Side chains at a PilZ domain interface

The target is a PilZ domain-containing protein from Streptomyces. The site is a largely hydrophobic patch of beta strands bordered by loops, and the minibinder pairs a strand of its own with one of them. Every structure and binding verdict here comes from computation, with nothing measured.

Target sequence: MTHSNLREPSTGNTASGGPVQAGPGRAIPATDASGGKALLNPEMAARPFDFRGHGVFEREVTLPGSRGAGTMVLASITEFSPVTDDPIMGSAIVTLHSVAPQSGGTVKVRMEVRWPEDLSVRVQFMYFL

Starting binder: SKKEKDMKEFVELLKKFPAQGQVVVNMPKGSKVKLELSKEEFKKAIVEVFEGRGIKVKIIEVEN

The predicted pose of the binder on its target:
């Protein structure tokens, strides 16, 4: 049973906003605590953020120290187990469509999880300060 | 030189960046960075490192 822990119910999500599966997220405290190595050197930072969703959905999170809309950002997405914290390469196609830094120091991301129910995904960001 | 040191440090960070399958890069036009590298040098390094790791790169170039 390779996917037994991938189908956790969505919590706190609303139906408003059309195809968006969940509203804007704030940095998850446990993710921020585990990201104590967020700065790779004085010119760059790295920050992971965890999300749940399926289909096409968007989230917005704060990139601390970012330069706003002019920030150069690299991002990757990986499915993971919220139980083991291990990355998963399962049957679900997981894709990042867009990464858009905002003037207020947040970043909008559009993700796709091709699965009938919510899965846990981790987006790793690396960005210039 | 500082430029060579900056490039080496950046490449090392790219090699360590956690990624599976794909990386998406938002490249702002005319962005100032503390490193002495041009936007084209950043793009080239990003593509070379990640493609060498078997990871696809999607670059989004943003107009300001």

The binder's first strand makes backbone hydrogen bonds to target Val73 and Ala75, while its helices and loops cover target Met44, Met72, Leu74, Met126 and Phe128. Each variant is built on and compared with the template, meaning the best design so far.

K34Q replaces a binder loop lysine that rests against target Glu43. The variant looks like a worse binder than the template in the prediction. Glutamine only grazes target Glu43, Arg67 and Leu129, and losing a positive charge beside the glutamate may be the cost.

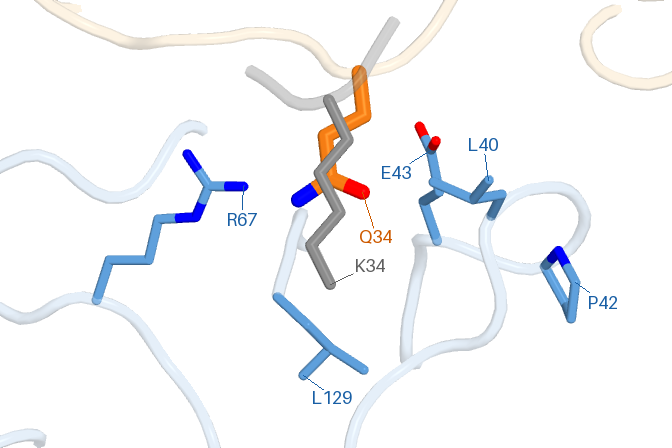
K34Q near target Glu43 and Arg67, with the old side chain gray, the new one orange and target residues blue. Each close-up shows one of several predicted models, with close polar atoms joined by dashes; the text follows the consensus of the predictions, so the two can differ.

F10H and L14E alter the binder's first helix, where Phe10 touches target Met44 and Phe128, and Leu14 skims target Leu74 and Met126. When you put both in, predicted affinity falls sharply. No reliable pose emerges. Polar side chains probably suit this greasy surface poorly, though neither substitution is tested alone.

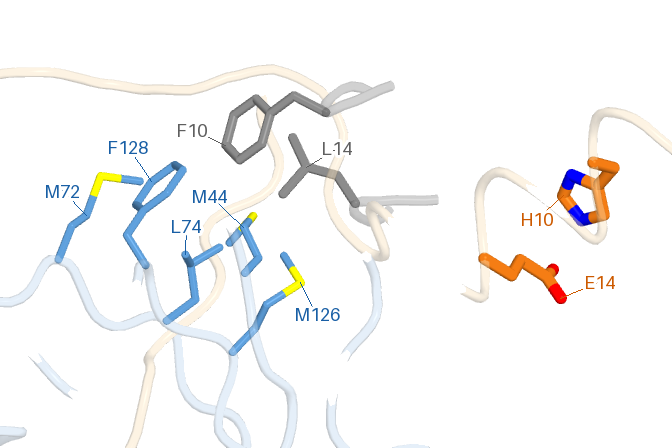
F10H and L14E laid onto the earlier design's pose, near target Met44, Leu74, Met126 and Phe128.

L13V shortens a helix residue touching target Leu40, Met44 and Met126, while K34T changes the lysine beside target Glu43. Incorporating the pair is expected to reduce affinity greatly. Thr34 hydrogen-bonds to the glutamate, but Val13 keeps only Met126. The lost hydrophobic contact is a plausible cause, although the two effects cannot be separated.

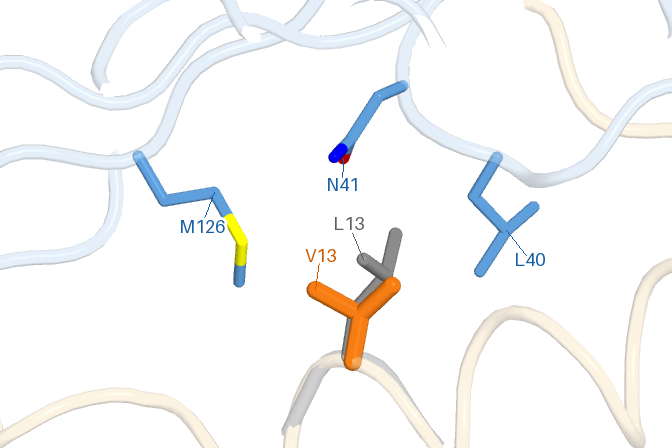
L13V near target Leu40, Asn41 and Met126, with the old binder laid onto the new pose.

M27W changes a binder strand residue lying against target Met72. Where it is made, modelled affinity slips. Tryptophan keeps that contact while binder Phe42 loses it, suggesting that the large ring disturbs the packing nearby.

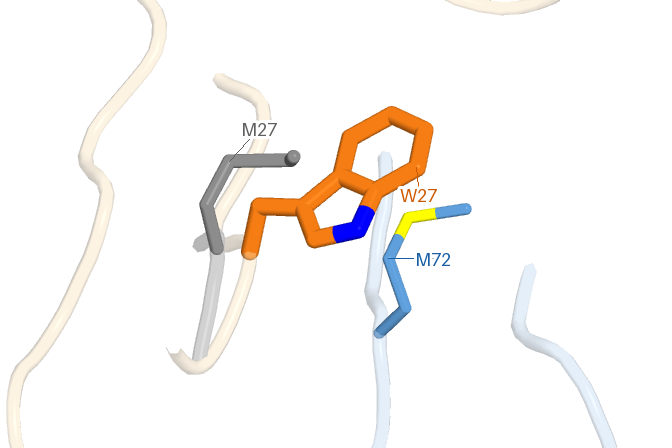
M27W beside target Met72.

L13I comes with V24W. Binder Leu13 touches target Leu40, Met44 and Met126, while Val24 pairs with target Ala75 and touches Leu96 and Val99. Computed affinity is greatly decreased relative to the template. Ile13 loses Leu40, and Trp24 adds target His97 and Ser98 as binder Lys58 loses its hydrogen bond to His97. Crowding by tryptophan or a beta-branched residue in the helix could be responsible.

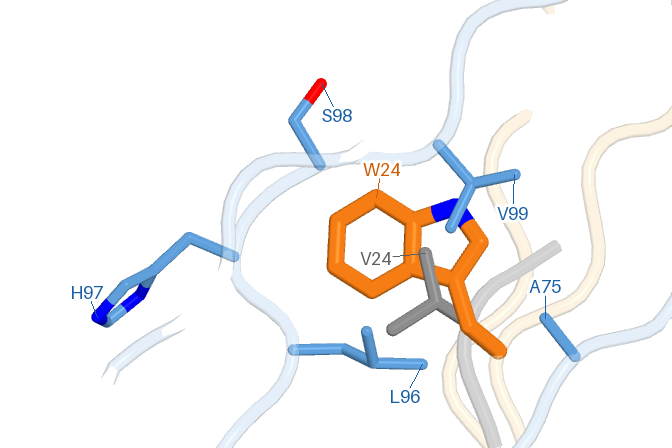
V24W near target Ala75, Leu96, His97 and Val99.

V33T swaps a methyl for a hydroxyl on a binder loop residue touching target Phe128. This variant looks like a better binder in the model and becomes the template. Thr33 keeps the contact, and binder Gln20 and Gln22 take over from Pro18 in making backbone hydrogen bonds to target Ser76. The local contact does not explain the gain, but a shift in seating might.

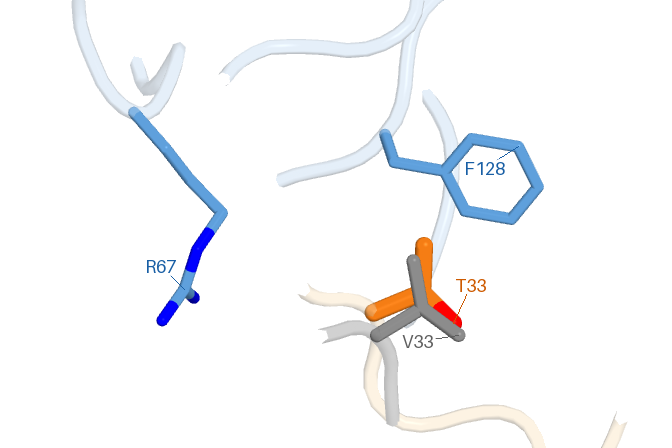
V33T near target Arg67 and Phe128.

F42W enlarges a ring in the binder's second helix that meets target Met72 and Phe128. When you put it in, predicted affinity falls. Trp42 retains only Phe128, so the smaller ring seems to fit better between the two.

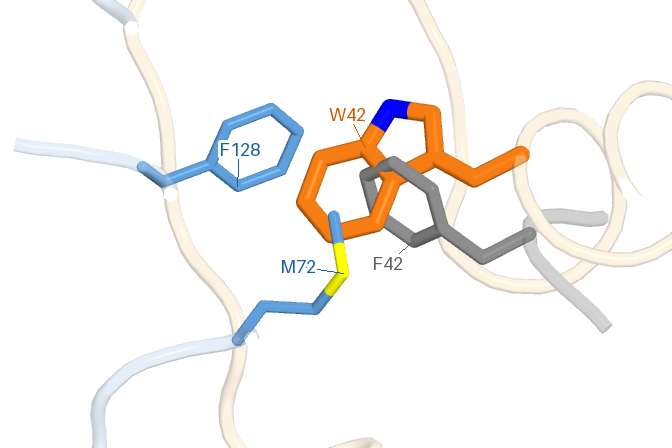
F42W near target Met72 and Phe128.

V23Y replaces a binder strand valine that sits on target Leu74. Incorporating it is predicted to reduce affinity severely. The model finds no dependable pose, so the reason is uncertain, but there may be no room for tyrosine where the strands meet.

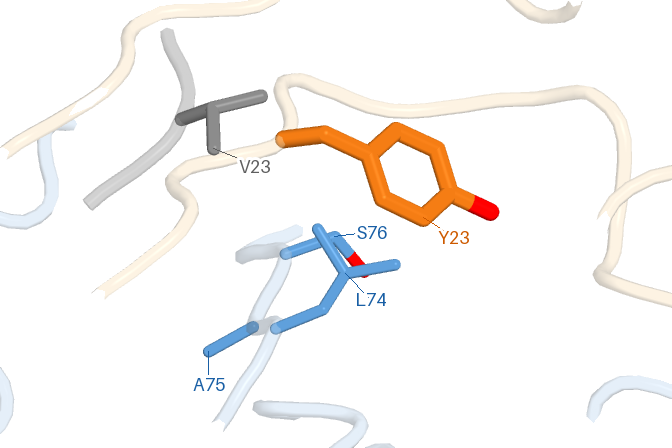
V23Y near target Leu74, Ala75 and Ser76.

P18L removes a binder loop proline resting on target Gln124. With this substitution, computed affinity slips. Leucine hardly reaches Gln124, and binder Phe50 loses target Leu74. Proline's rigidity may help hold the loop in shape.

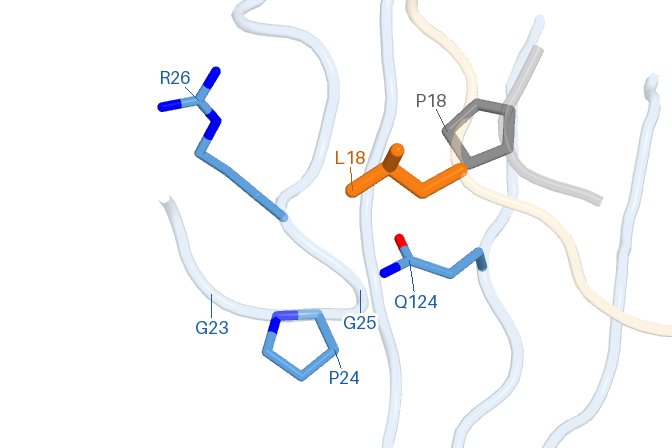
P18L near target Pro24, Arg26 and Gln124.

S31F replaces a binder loop serine that only brushes target Gly70 and Met72. Predicted affinity is increased relative to the template, so S31F is carried forward with V33T. The ring settles against target Met72 and Phe128, and binder Thr33 and Lys34 gain hydrogen bonds to target Glu43. Covering more hydrophobic surface probably outweighs binder Phe42 losing Met72.

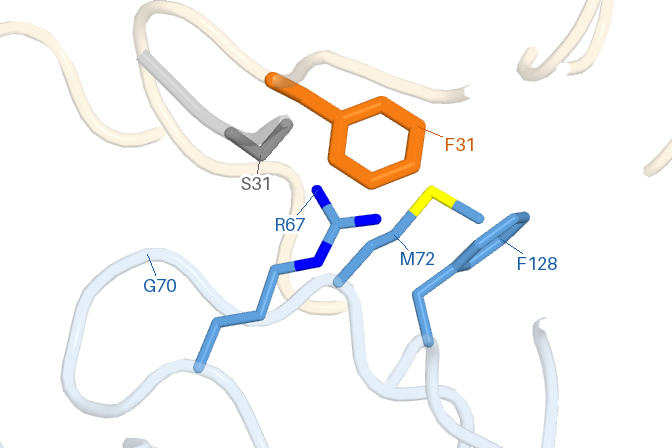
S31F near target Arg67, Gly70, Met72 and Phe128.

K29L changes a binder loop lysine with no lasting target contact. The variant looks like neither a better nor a worse binder in the prediction, and the template stays. Leucine finds no steady partner either, which probably explains the tie.

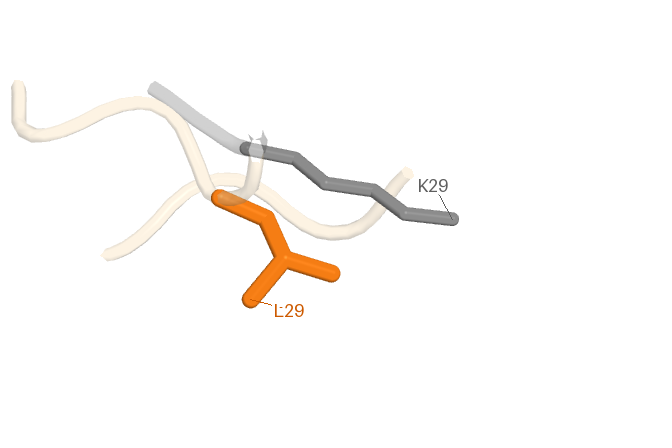
K29L, with no target residue close enough to draw.

K32Y and F50M come together. Binder Lys32 hydrogen-bonds through its backbone to target Arg67, and Phe50, in the second helix, touches target Leu74. When you put both in, modelled affinity holds, and neither is kept. Tyr32 lies against Arg67, while Met50 has no stable contact. The changes may each be minor, or they may cancel.

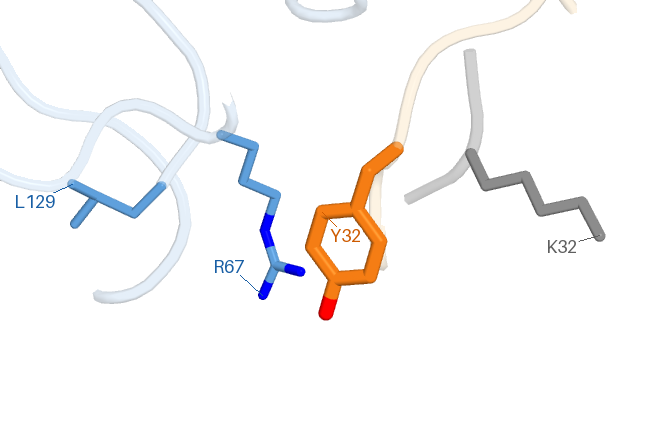
K32Y near target Arg67 and Leu129.

M27F changes the strand methionine on target Met72, and K39D reverses a charge in the binder's second helix that makes no steady contact. Incorporating both is expected to boost affinity, and they join the template. Phe27 stays on Met72, which binder Phe42 regains. Binder Asn26 adds a hydrogen bond to target Thr71, and binder Phe31 reaches target Arg67. Phenylalanine may fit where tryptophan is too bulky. Asp39 has no steady contact either, but a contribution from its charge cannot be excluded.

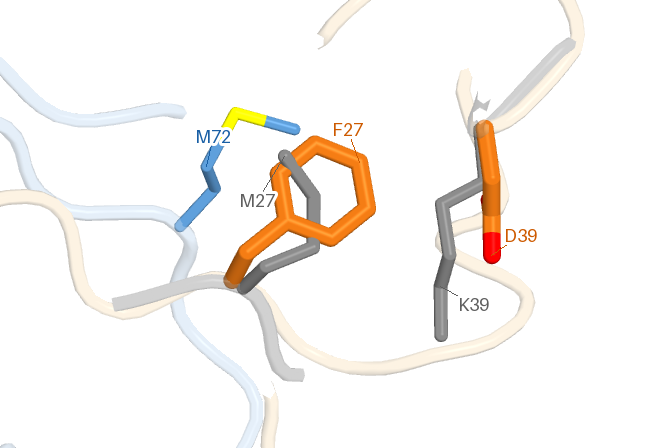
M27F and K39D, shown with target Met72.

Q20E puts a charge on a binder loop residue that hydrogen-bonds to target Ser76 and Thr78. Where it is made, predicted affinity is preserved, and the template is unchanged. Glu20 keeps only the backbone bond to Ser76, suggesting that the Thr78 bond matters little.

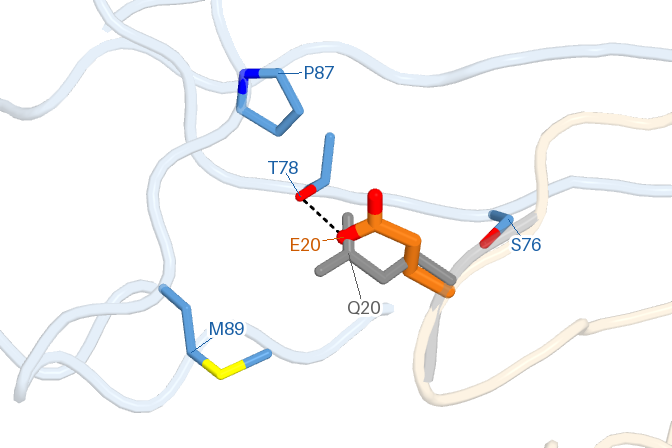
Q20E near target Ser76 and Thr78.

L13F enlarges the helix leucine, which now touches only target Met44. Computed affinity is decreased relative to the template. Phe13 reaches target Leu39, Leu40 and Met126 as well as Met44, so the contacts do not explain the decline.

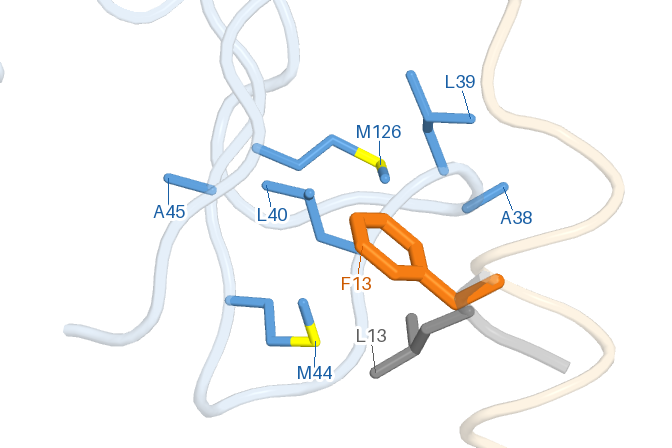
L13F near target Leu39, Leu40, Met44 and Met126.

P18F and V25L replace the loop proline on target Gln124 and a strand valine on target Leu74. This variant looks like a far worse binder in the model. Phe18 moves to target Thr78 and Pro87 and bonds through its backbone to Ser76, while Leu25 adds target Met72. Binder Gln20 and Gln22 lose their bonds to Ser76, and Thr33 loses its bond to target Glu43. Either substitution could be unsettling these hydrogen bonds.

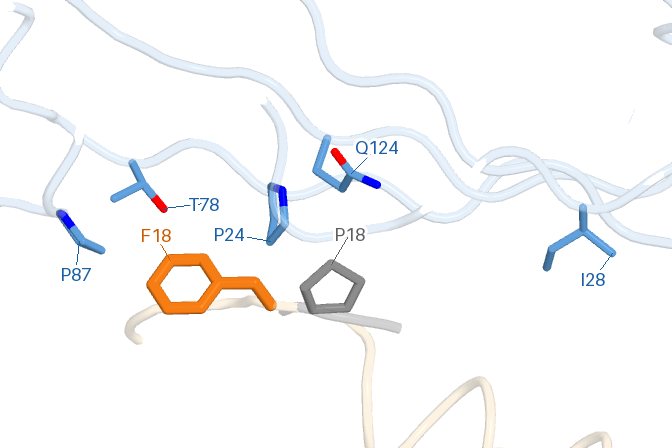
P18F near target Thr78, Pro87 and Gln124.

The best design overall carries M27F, S31F, V33T and K39D. It is predicted to bind far better than the start, with a confidently modelled interface.

Final binder: SKKEKDMKEFVELLKKFPAQGQVVVNFPKGFKTKLELSDEEFKKAIVEVFEGRGIKVKIIEVEN

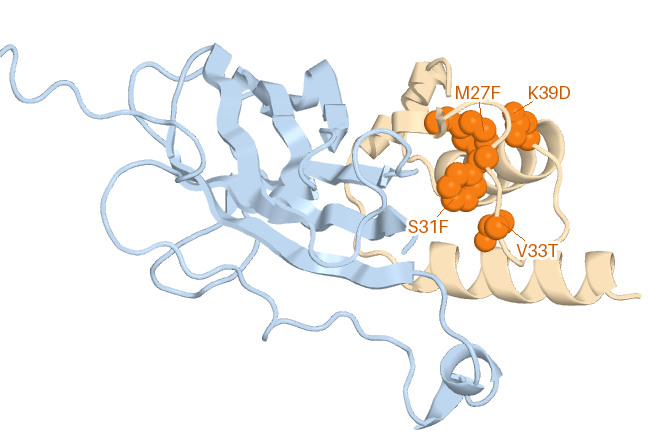
The final complex, with the target pale blue, the binder pale orange and side chains that differ from the start as orange spheres.

For this target, the predictions favor a binder strand paired through Val24 and Asn26 with target Ala75 and Val73. They favor compact valines at binder positions 23 to 25, although only position 23 is tested alone. Around target Met72 and Phe128 they favor phenylalanine at binder positions 27, 31 and 42, and disfavor tryptophan at 27 and 42.

Binder Phe10, Leu13 and Phe17 supply further hydrophobic cover. At the polar margins, the favored design has Thr33 and Lys34 beside target Glu43, and a loop that keeps Pro18 and offers nearby backbone to target Ser76. The predictions argue against making binder positions 10 and 14 polar together, replacing Leu13 or Pro18, or adding bulk simply because it touches more of the target.